Interviewer: The target is the bacterial ribonuclease P protein component: MGQNTEPATFPRDLRLTQAEQYQRVFAGSSRFGNRYITFLAKENQLEHPRLGMAIAKKSVKRAVDRNRIKRLVRESFRTNSTTLPSVDLVVMCRPLILELDNASVLQQIEQQWHYIRKKMGKAPHSEAS

The starting binder is a nanobody, numbered sequentially: QVQLVETGGGLVQPGGSLRLSCTASGFTDGESWDNWVRQAPGKGLEWLSSIISRSGGILYADSVKGRFTISRDNAKNTLYLQMNSLQPDDTAVYFCAKLVLDSSGESTVYWGQGTQVTVSS

Here is the predicted structure of the unmutated complex.
């Protein structure tokens, strides 16, 4: 069994799994977003990004809708993880996102990846100041 | 079943103090990441402070450090925010939020309904 071709949809090393990791991002991060979705991004000292989800029940009331948004974010993140900077990310969303179809949601997420790369892509290991 | 209820908001003069409470019910936890968050008129959510029950770790946003103190009373299952030296820009709806992490790293987020704090002369 030399190669695993059945990857986890969201590998553990790419996830925020501890409360301290979430706390660290909320305490001081760059904010990216629009009226649909928000990403908080904070440099980590790893060689890859990590993703945590904080999609509140008050923002997206139905579990099926929360799971839909989570799935789209995870898939977009998985596809982009090798080109994103070394940041810890927390995603939140606004109720307005539910008015978008899947393609539109993905477009909003991809837009945020663009801004994150632009602002933080040169800085993850080169922040001297 | 699961419920968070904030109390203690109100109208206060600049320089004054308020103590907010958030009582949790229906949770069967011993460990949680408890937060205070506010939303000023026309603005987004601003995280203020959190406490992690397992480690006791406390953090504050720079905007409130030194003026606000977070604490918990485990016997009452109640989270507190002591707010001192309040200024008009502290005017907001204040929410408590409890994050429960599963083994896969996903959070379930529970929010209270919020309590209004108004700082005005």
């Amino acid at each position: 069994m030399g190669q695993n071709t059945e990857p986890a949809t969201f590998p553990r090393d790419l996830r925020l799994t501890q409360a301290e990791q979430y706390q660290r991002v909320f305490a001081g991060s760059s904010r990216f977003g629009n009226r649909y979705i928000t990403f908080l991004a904070k440099e980590n000292q790893l060689e890859h990004p990590r993703l945590g989800m904080a999609i509140a029940k008050k923002s997206v009331k139905r579990a099926v809708d929360r799971n839909r948004i989570k799935r789209l974010v995870r898939e977009s993140f998985r596809t982009n993880s090798t080109t994103l900077p070394s940041v810890d990310l927390v995603v939140m969303c606004r109720p307005l996102i539910l008015e978008l179809d899947n393609a539109s949601v993905l477009q909003q997420i991809e837009q945020q990846w663009h801004y994150i790369r632009k602002k933080m892509g040169k800085a993850p290991h080169s922040e001297a100041s | 079943q699961v419920q968070l209820v904030e109390t203690g908001g109100g109208l206060v003069q600049p320089g004054g103090s308020l103590r907010l409470s958030c009582t949790a019910s229906g949770f069967t936890d011993g460990e949680s990441w408890d937060n205070w968050v506010r939303q000023a008129p026309g603005k987004g959510l601003e995280w203020l402070s959190s406490i992690i029950s397992r480690s006791g770790g406390i953090l504050y946003a720079d905007s409130v450090k030194g003026r606000f103190t977070i604490s918990r009373d485990n016997a009452k299952n109640t989270l507190y925010l002591q707010m001192n030296s309040l200024q008009p820009d502290d005017t907001a709806v204040y929410f408590c939020a409890k994050l429960v992490l599963d083994s896969s790293g996903e959070s379930t987020v529970y929010w209270g309904q919020g309590t209004q704090v108004t700082v005005s002369s």

Designer: All structures and outcomes here are computed predictions, not measurements.

Interviewer: The first candidate is Val109Ile, in the binder's CDR3, where valine rests against the target's Ala54 and Ala56. Is the effect on affinity positive, negative, or null?

Designer: Null, as predicted, so the starting design remains the template, our best so far. Isoleucine meets the same alanines. The binder's Ser107 gains contact with target Tyr22, to no evident benefit.

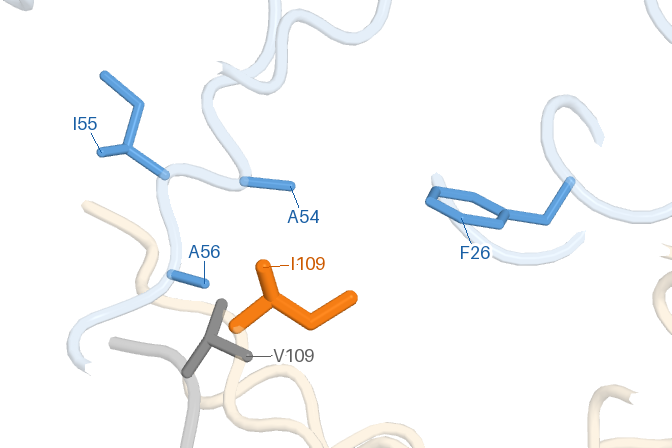
Val109Ile beside target Phe26, Ala54 and Ala56, with the old side chain gray, the new one orange and target residues blue. Here and below, any dashes link polar atoms that lie close in one sampled model; only those that persist from model to model count as bonds in the text.

Interviewer: Next come Trp33Tyr, Ile58Lys and Ser103Glu together. Trp33, in CDR1, covers the target's Ala19, Tyr22, Gln23 and Phe26. Ile58, in CDR2, grazes that Gln23, and the backbone of Ser103, in CDR3, hydrogen-bonds to target Arg12. Is the set enhancing, neutral, or detrimental?

Designer: Detrimental to predicted affinity, and the template stays. No reliable bound arrangement emerges, so contacts cannot tell us which change is responsible.

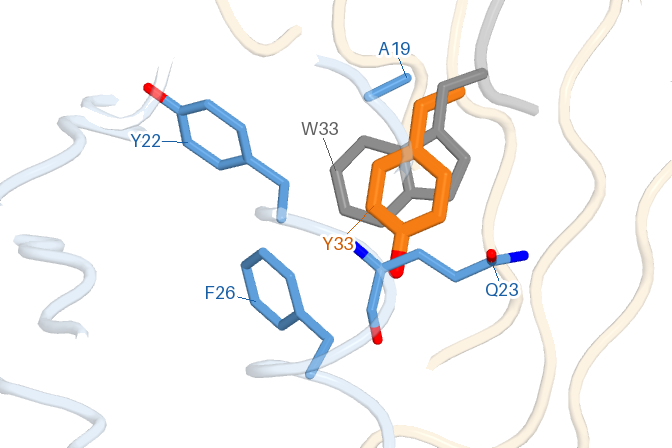
Trp33Tyr with target Ala19, Tyr22, Gln23 and Phe26.

Interviewer: Ser103Ala alone replaces the serine whose backbone bonds to target Arg12. Is the binder improved?

Designer: It appears not; predicted binding hardly moves, and serine stays. Alanine makes no lasting contact, while the binder's Ser104 and Leu101 let go of target Arg15 and Tyr22, respectively. Those contacts seem to contribute little here.

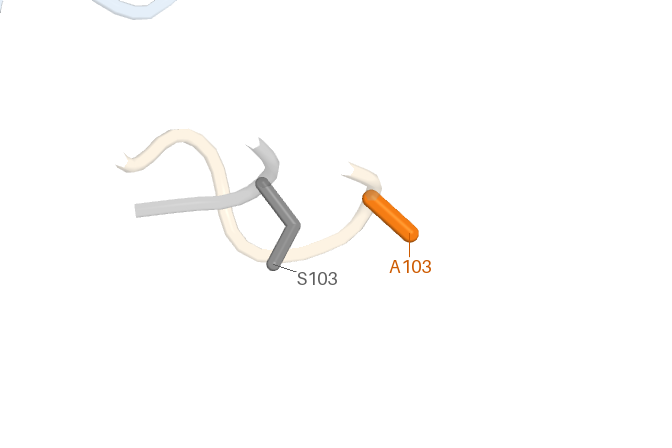
Ser103Ala, with no target residue near enough to draw.

Interviewer: Trp33Val replaces the tryptophan lying across the target's helical Ala19, Tyr22, Gln23 and Phe26. Is binding preserved, improved, or reduced?

Designer: Greatly improved in the prediction, and this becomes the template. Valine touches only Ala19 and Gln23. Elsewhere, the binder's Leu99 reaches target Phe26, and its Glu106 and Ser107 gain packing and a backbone hydrogen bond, respectively, with target Met53. Binder Ser55 loses target Glu20, and binder Trp111 loses target Ala56. Perhaps the bulky indole keeps CDR3 from settling against the target.

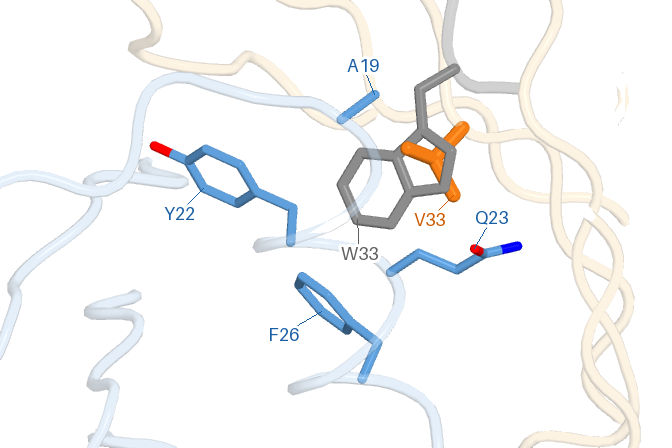
Trp33Val with target Ala19, Tyr22, Gln23 and Phe26.

Interviewer: Ile58Asn puts an amide where the binder's isoleucine just brushes target Gln23. Is binding lost?

Designer: No, it's predicted to be preserved, and the template is unchanged. Asparagine brushes Gln23 just as lightly, although binder Ser50 loses its backbone hydrogen bond to that residue. Position 58 seems peripheral.

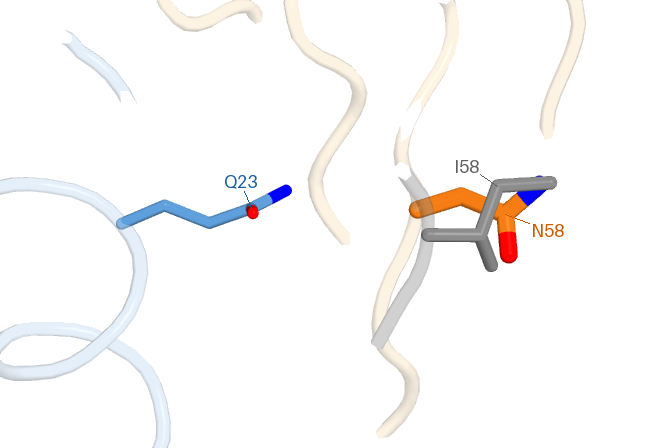
Ile58Asn beside target Gln23.

Interviewer: Ser50, in CDR2, hydrogen-bonds to target Gln23 through both backbone and side chain. Explain what Ser50Phe does to binding.

Designer: It severely impairs predicted binding, so serine stays. The binder can no longer be placed with confidence. Phenylalanine lacks the hydroxyl, and its ring probably needs more room than the target helix leaves.

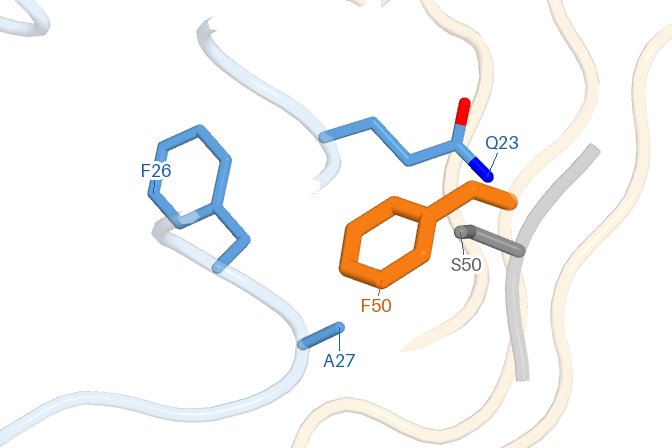
Ser50Phe with target Gln23, Phe26 and Ala27.

Interviewer: In the current template, Val109 touches only target Ala54. Is the effect of Val109Met positive, negative, or null?

Designer: Positive for predicted affinity, giving a new template. Methionine spans the target's Phe26, Ala54 and Ala56, and the binder's Val33 and Leu99 gain contact with Phe26 and Ala54, respectively. A long, flexible side chain may fill this nonpolar patch better. That apparently outweighs losing some CDR3 contacts with target Tyr22 and Met53, and bringing binder Glu31 near the like charge of target Glu20.

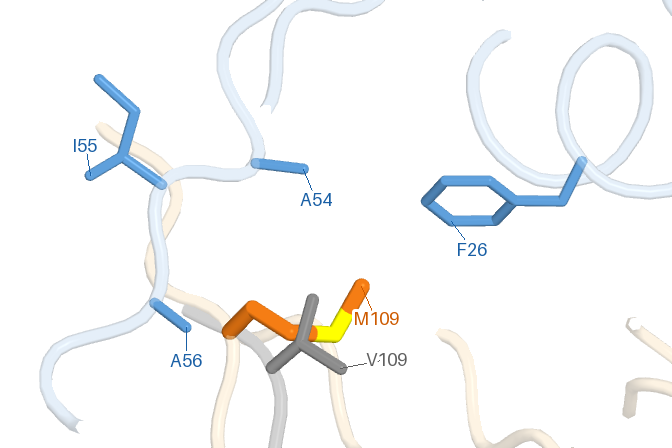
Val109Met with target Phe26, Ala54, Ile55 and Ala56.

Interviewer: Ile52, in CDR2, lies against the target's Ala19, Glu20 and Gln23. How would you classify Ile52Tyr: enhancing, neutral, or detrimental?

Designer: Strongly detrimental to computed affinity, so isoleucine stays. There is no trustworthy complex to inspect, but a long, rigid aromatic side chain may not fit so close to the helix.

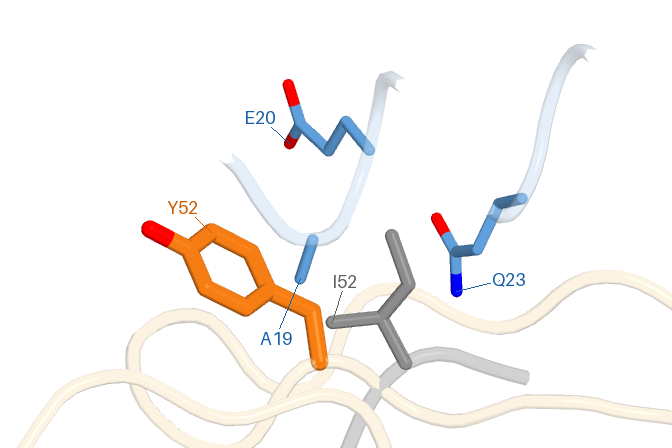
Ile52Tyr with target Ala19, Glu20 and Gln23.

Interviewer: The next candidate combines Leu101Phe, Glu106Gln and Ser107Val in CDR3. Leu101 touches the target's Gln18, Ala19 and Tyr22. Glu106 forms salt bridges with target Lys70 and Arg74, and Ser107 hydrogen-bonds to target Tyr22 and the Met53 backbone. Is the binder improved?

Designer: It appears so in the prediction, and all three enter the template. Phe101 keeps leucine's partners, Gln106 replaces the salt bridges with hydrogen bonds, and Val107 nestles against target Tyr22 and Ala54. Binder Met109 also reaches target Met92, and binder Trp111 meets target Lys58. The close approach of the glutamates disappears, as do the contacts Val33 and Leu99 just gained. Better nonpolar packing could explain the result, but no single change can take the credit.

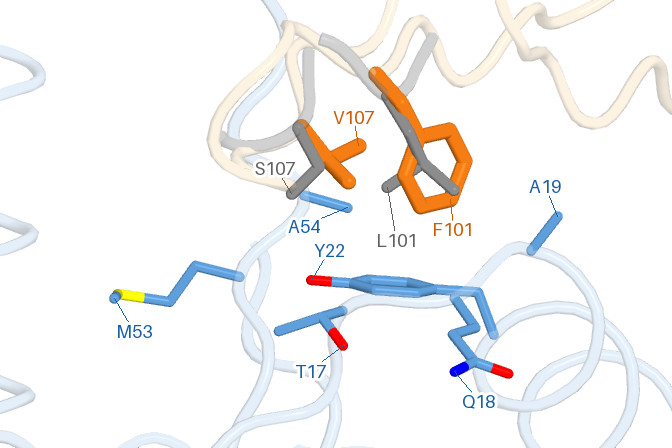
Leu101Phe and Ser107Val with target Gln18, Ala19, Tyr22, Met53 and Ala54.

Interviewer: Now take Glu31Asn, Ile52Asn and Ile58Thr. Glu31, in CDR1, rests on target Ala19, Ile52 covers target Ala19, Glu20 and Gln23, and Ile58 skims that Gln23. Is binding preserved, improved, or reduced?

Designer: Reduced, by prediction, so none is kept. Both asparagines only graze the old partners, and Thr58 has no stable contact. The binder also loses Ser50's backbone bond to target Gln23 and Trp111's contact with target Lys58, though its Thr108 meets target Lys57. Looser packing on the helix is a plausible cause, but the changes cannot be separated.

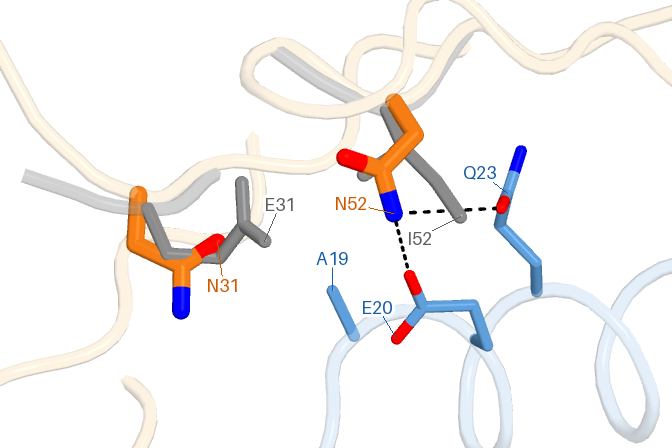
Ile52Asn and Glu31Asn with target Ala19, Glu20 and Gln23.

Interviewer: Leu99, in CDR3, sits against the target's Tyr22 and Phe26. Is binding lost with Leu99Gln?

Designer: Yes, predicted binding declines sharply, and leucine stays. Glutamine keeps Phe26 but loses Tyr22. The side chains are similar in size, so the likely problem is polarity: burying an amide against aromatic rings costs it hydrogen bonds to water.

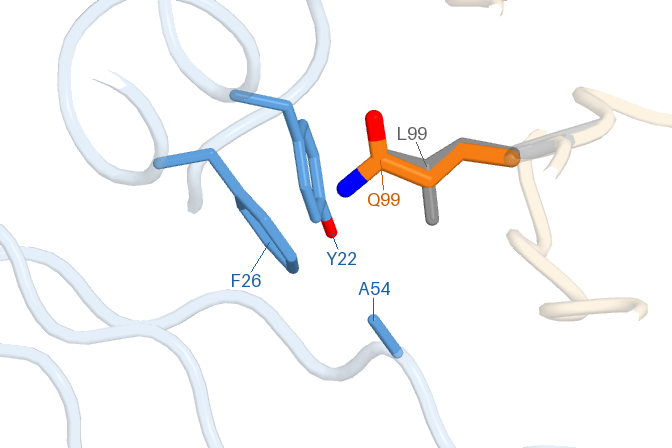
Leu99Gln with target Tyr22, Phe26 and Ala54.

Interviewer: Gly57, in CDR2, hydrogen-bonds through its backbone to target Gln23. Explain what Gly57Asn does.

Designer: It leaves modelled binding about the same, so the template keeps glycine. Asparagine retains the backbone bond and adds a side-chain bond to Gln23. That may merely replace a bond to water, with little net gain.

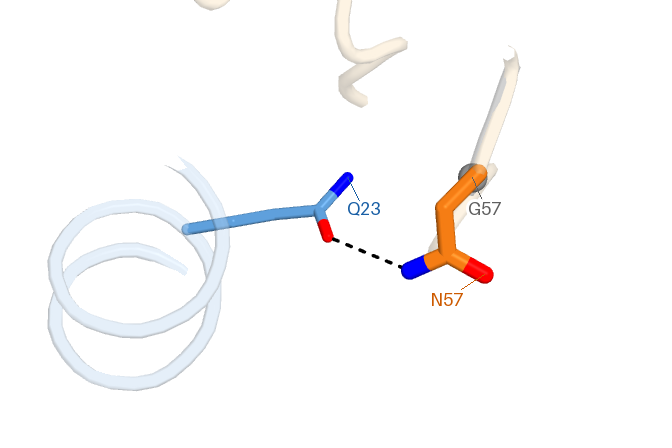
Gly57Asn beside target Gln23.

Interviewer: Gly105, in CDR3, lightly touches the target's Leu16 and Thr17. Is the effect of Gly105Trp positive, negative, or null?

Designer: Negative for expected affinity, so glycine stays. Tryptophan leans on target Arg15, while binder Trp111 loses target Lys58. The loop may need glycine's small size or backbone freedom more than an added contact.

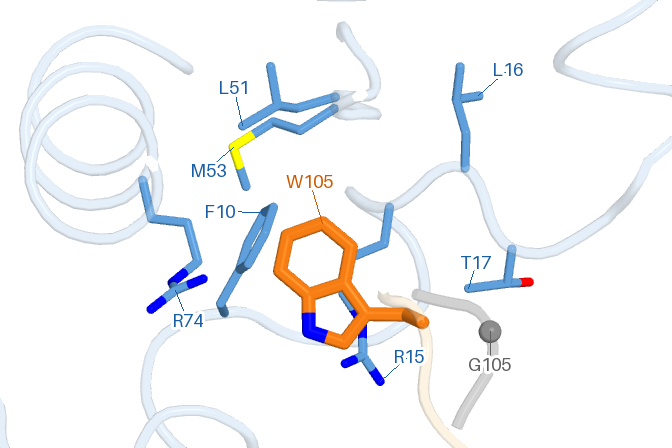
Gly105Trp with target residues including Arg15, Leu16 and Thr17.

Interviewer: The binder's Met109 touches target Phe26, Ala54, Ala56 and Met92, and pairs backbone to backbone with target Ile55 and Lys57. Is Met109Ile enhancing, neutral, or detrimental?

Designer: Neutral for predicted affinity, and methionine stays. Isoleucine keeps Phe26 and both alanines but loses Met92 and the backbone pairing. The binder's Val107 and Trp111 also lose target Ala54 and Lys58, respectively. Isoleucine thus ties with valine in one template and methionine in another, although methionine beats valine. Reaching Phe26, which isoleucine does only here, may be what matters, but the contacts don't settle it.

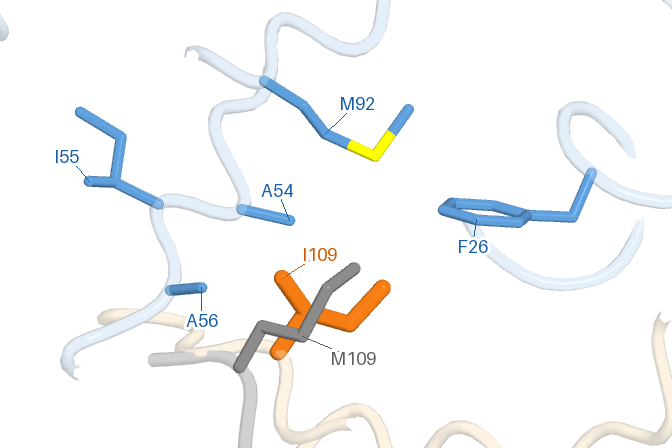
Met109Ile with target Phe26, Ala54, Ile55, Ala56 and Met92.

Interviewer: Ser50Gln replaces the serine whose backbone and hydroxyl bond to target Gln23. Is the binder improved?

Designer: It appears not; predicted binding worsens greatly, and serine stays. Glutamine presses against target Gln23 and Phe26 without those hydrogen bonds. Binder Trp47, Val107 and Met109 lose their links to target Ala27, Ala54 and Ile55, respectively. Since aromatic and polar replacements both fare badly, size is the likely constraint.

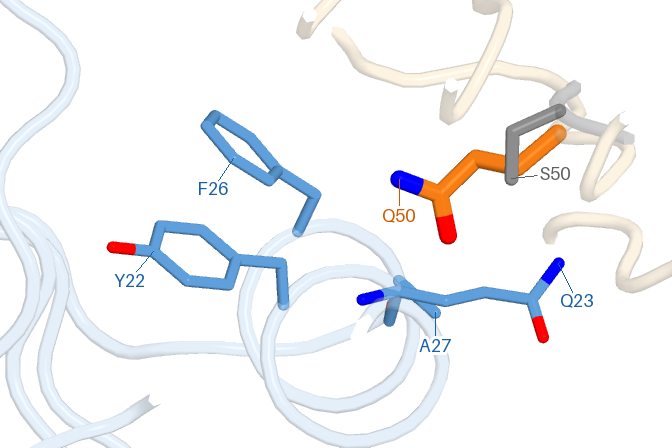
Ser50Gln with target Tyr22, Gln23, Phe26 and Ala27.

Interviewer: Leu59, in CDR2, rests on the target's Gln23 and Ala27. Is binding preserved, improved, or reduced following Leu59Tyr?

Designer: Reduced in the prediction, so leucine stays. Tyrosine touches only Gln23, which loses its hydrogen bonds with binder Ser50 and its packing with binder Ile52. Binder Ser55 regains a bond to target Glu20, but the larger ring probably disturbs the fit around Gln23.

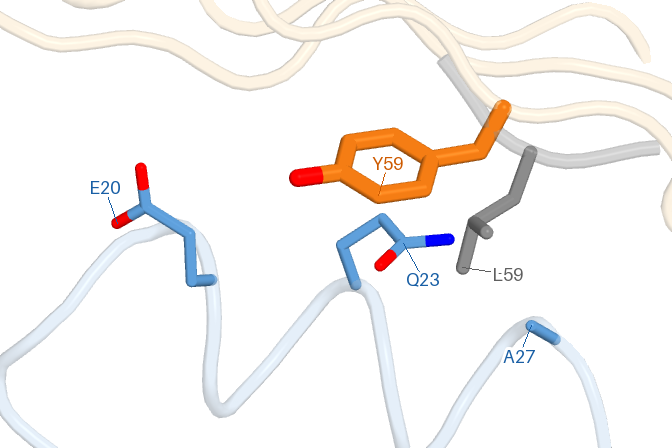
Leu59Tyr with target Glu20, Gln23 and Ala27.

Interviewer: Which design is best overall?

Designer: The template carrying Trp33Val, Leu101Phe, Glu106Gln, Ser107Val and Val109Met. It has a confidently modelled interface and is predicted to bind far better than the start: QVQLVETGGGLVQPGGSLRLSCTASGFTDGESVDNWVRQAPGKGLEWLSSIISRSGGILYADSVKGRFTISRDNAKNTLYLQMNSLQPDDTAVYFCAKLVFDSSGQVTMYWGQGTQVTVSS

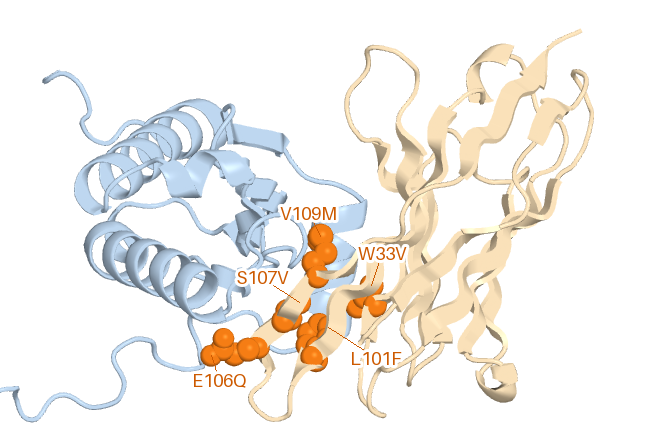
The final complex, with the target pale blue, the binder pale orange and side chains that differ from the start as orange spheres.

Interviewer: What does this target want from a binder?

Designer: The predictions favor closely fitted nonpolar side chains along the target helix from Ala19 to Ala27, and on the neighboring Ala54 and Ala56. On the binder, that means a compact valine at 33, aliphatic residues at 52, 59 and 99, and methionine or isoleucine at 109, with framework Trp47 resting on target Phe26 and Ala27. Binder position 50 does best as a small serine bonding to target Gln23. The binder's Phe101, Gln106 and Val107 are favored as a set, in which a neutral amide suffices opposite target Lys70 and Arg74.

The predictions argue against tryptophan at binder position 33, added bulk at 50, 52, 59 or 105, and a polar amide at 99. They favor side chains that fit the space and let their neighbors settle over those that simply touch more of the target.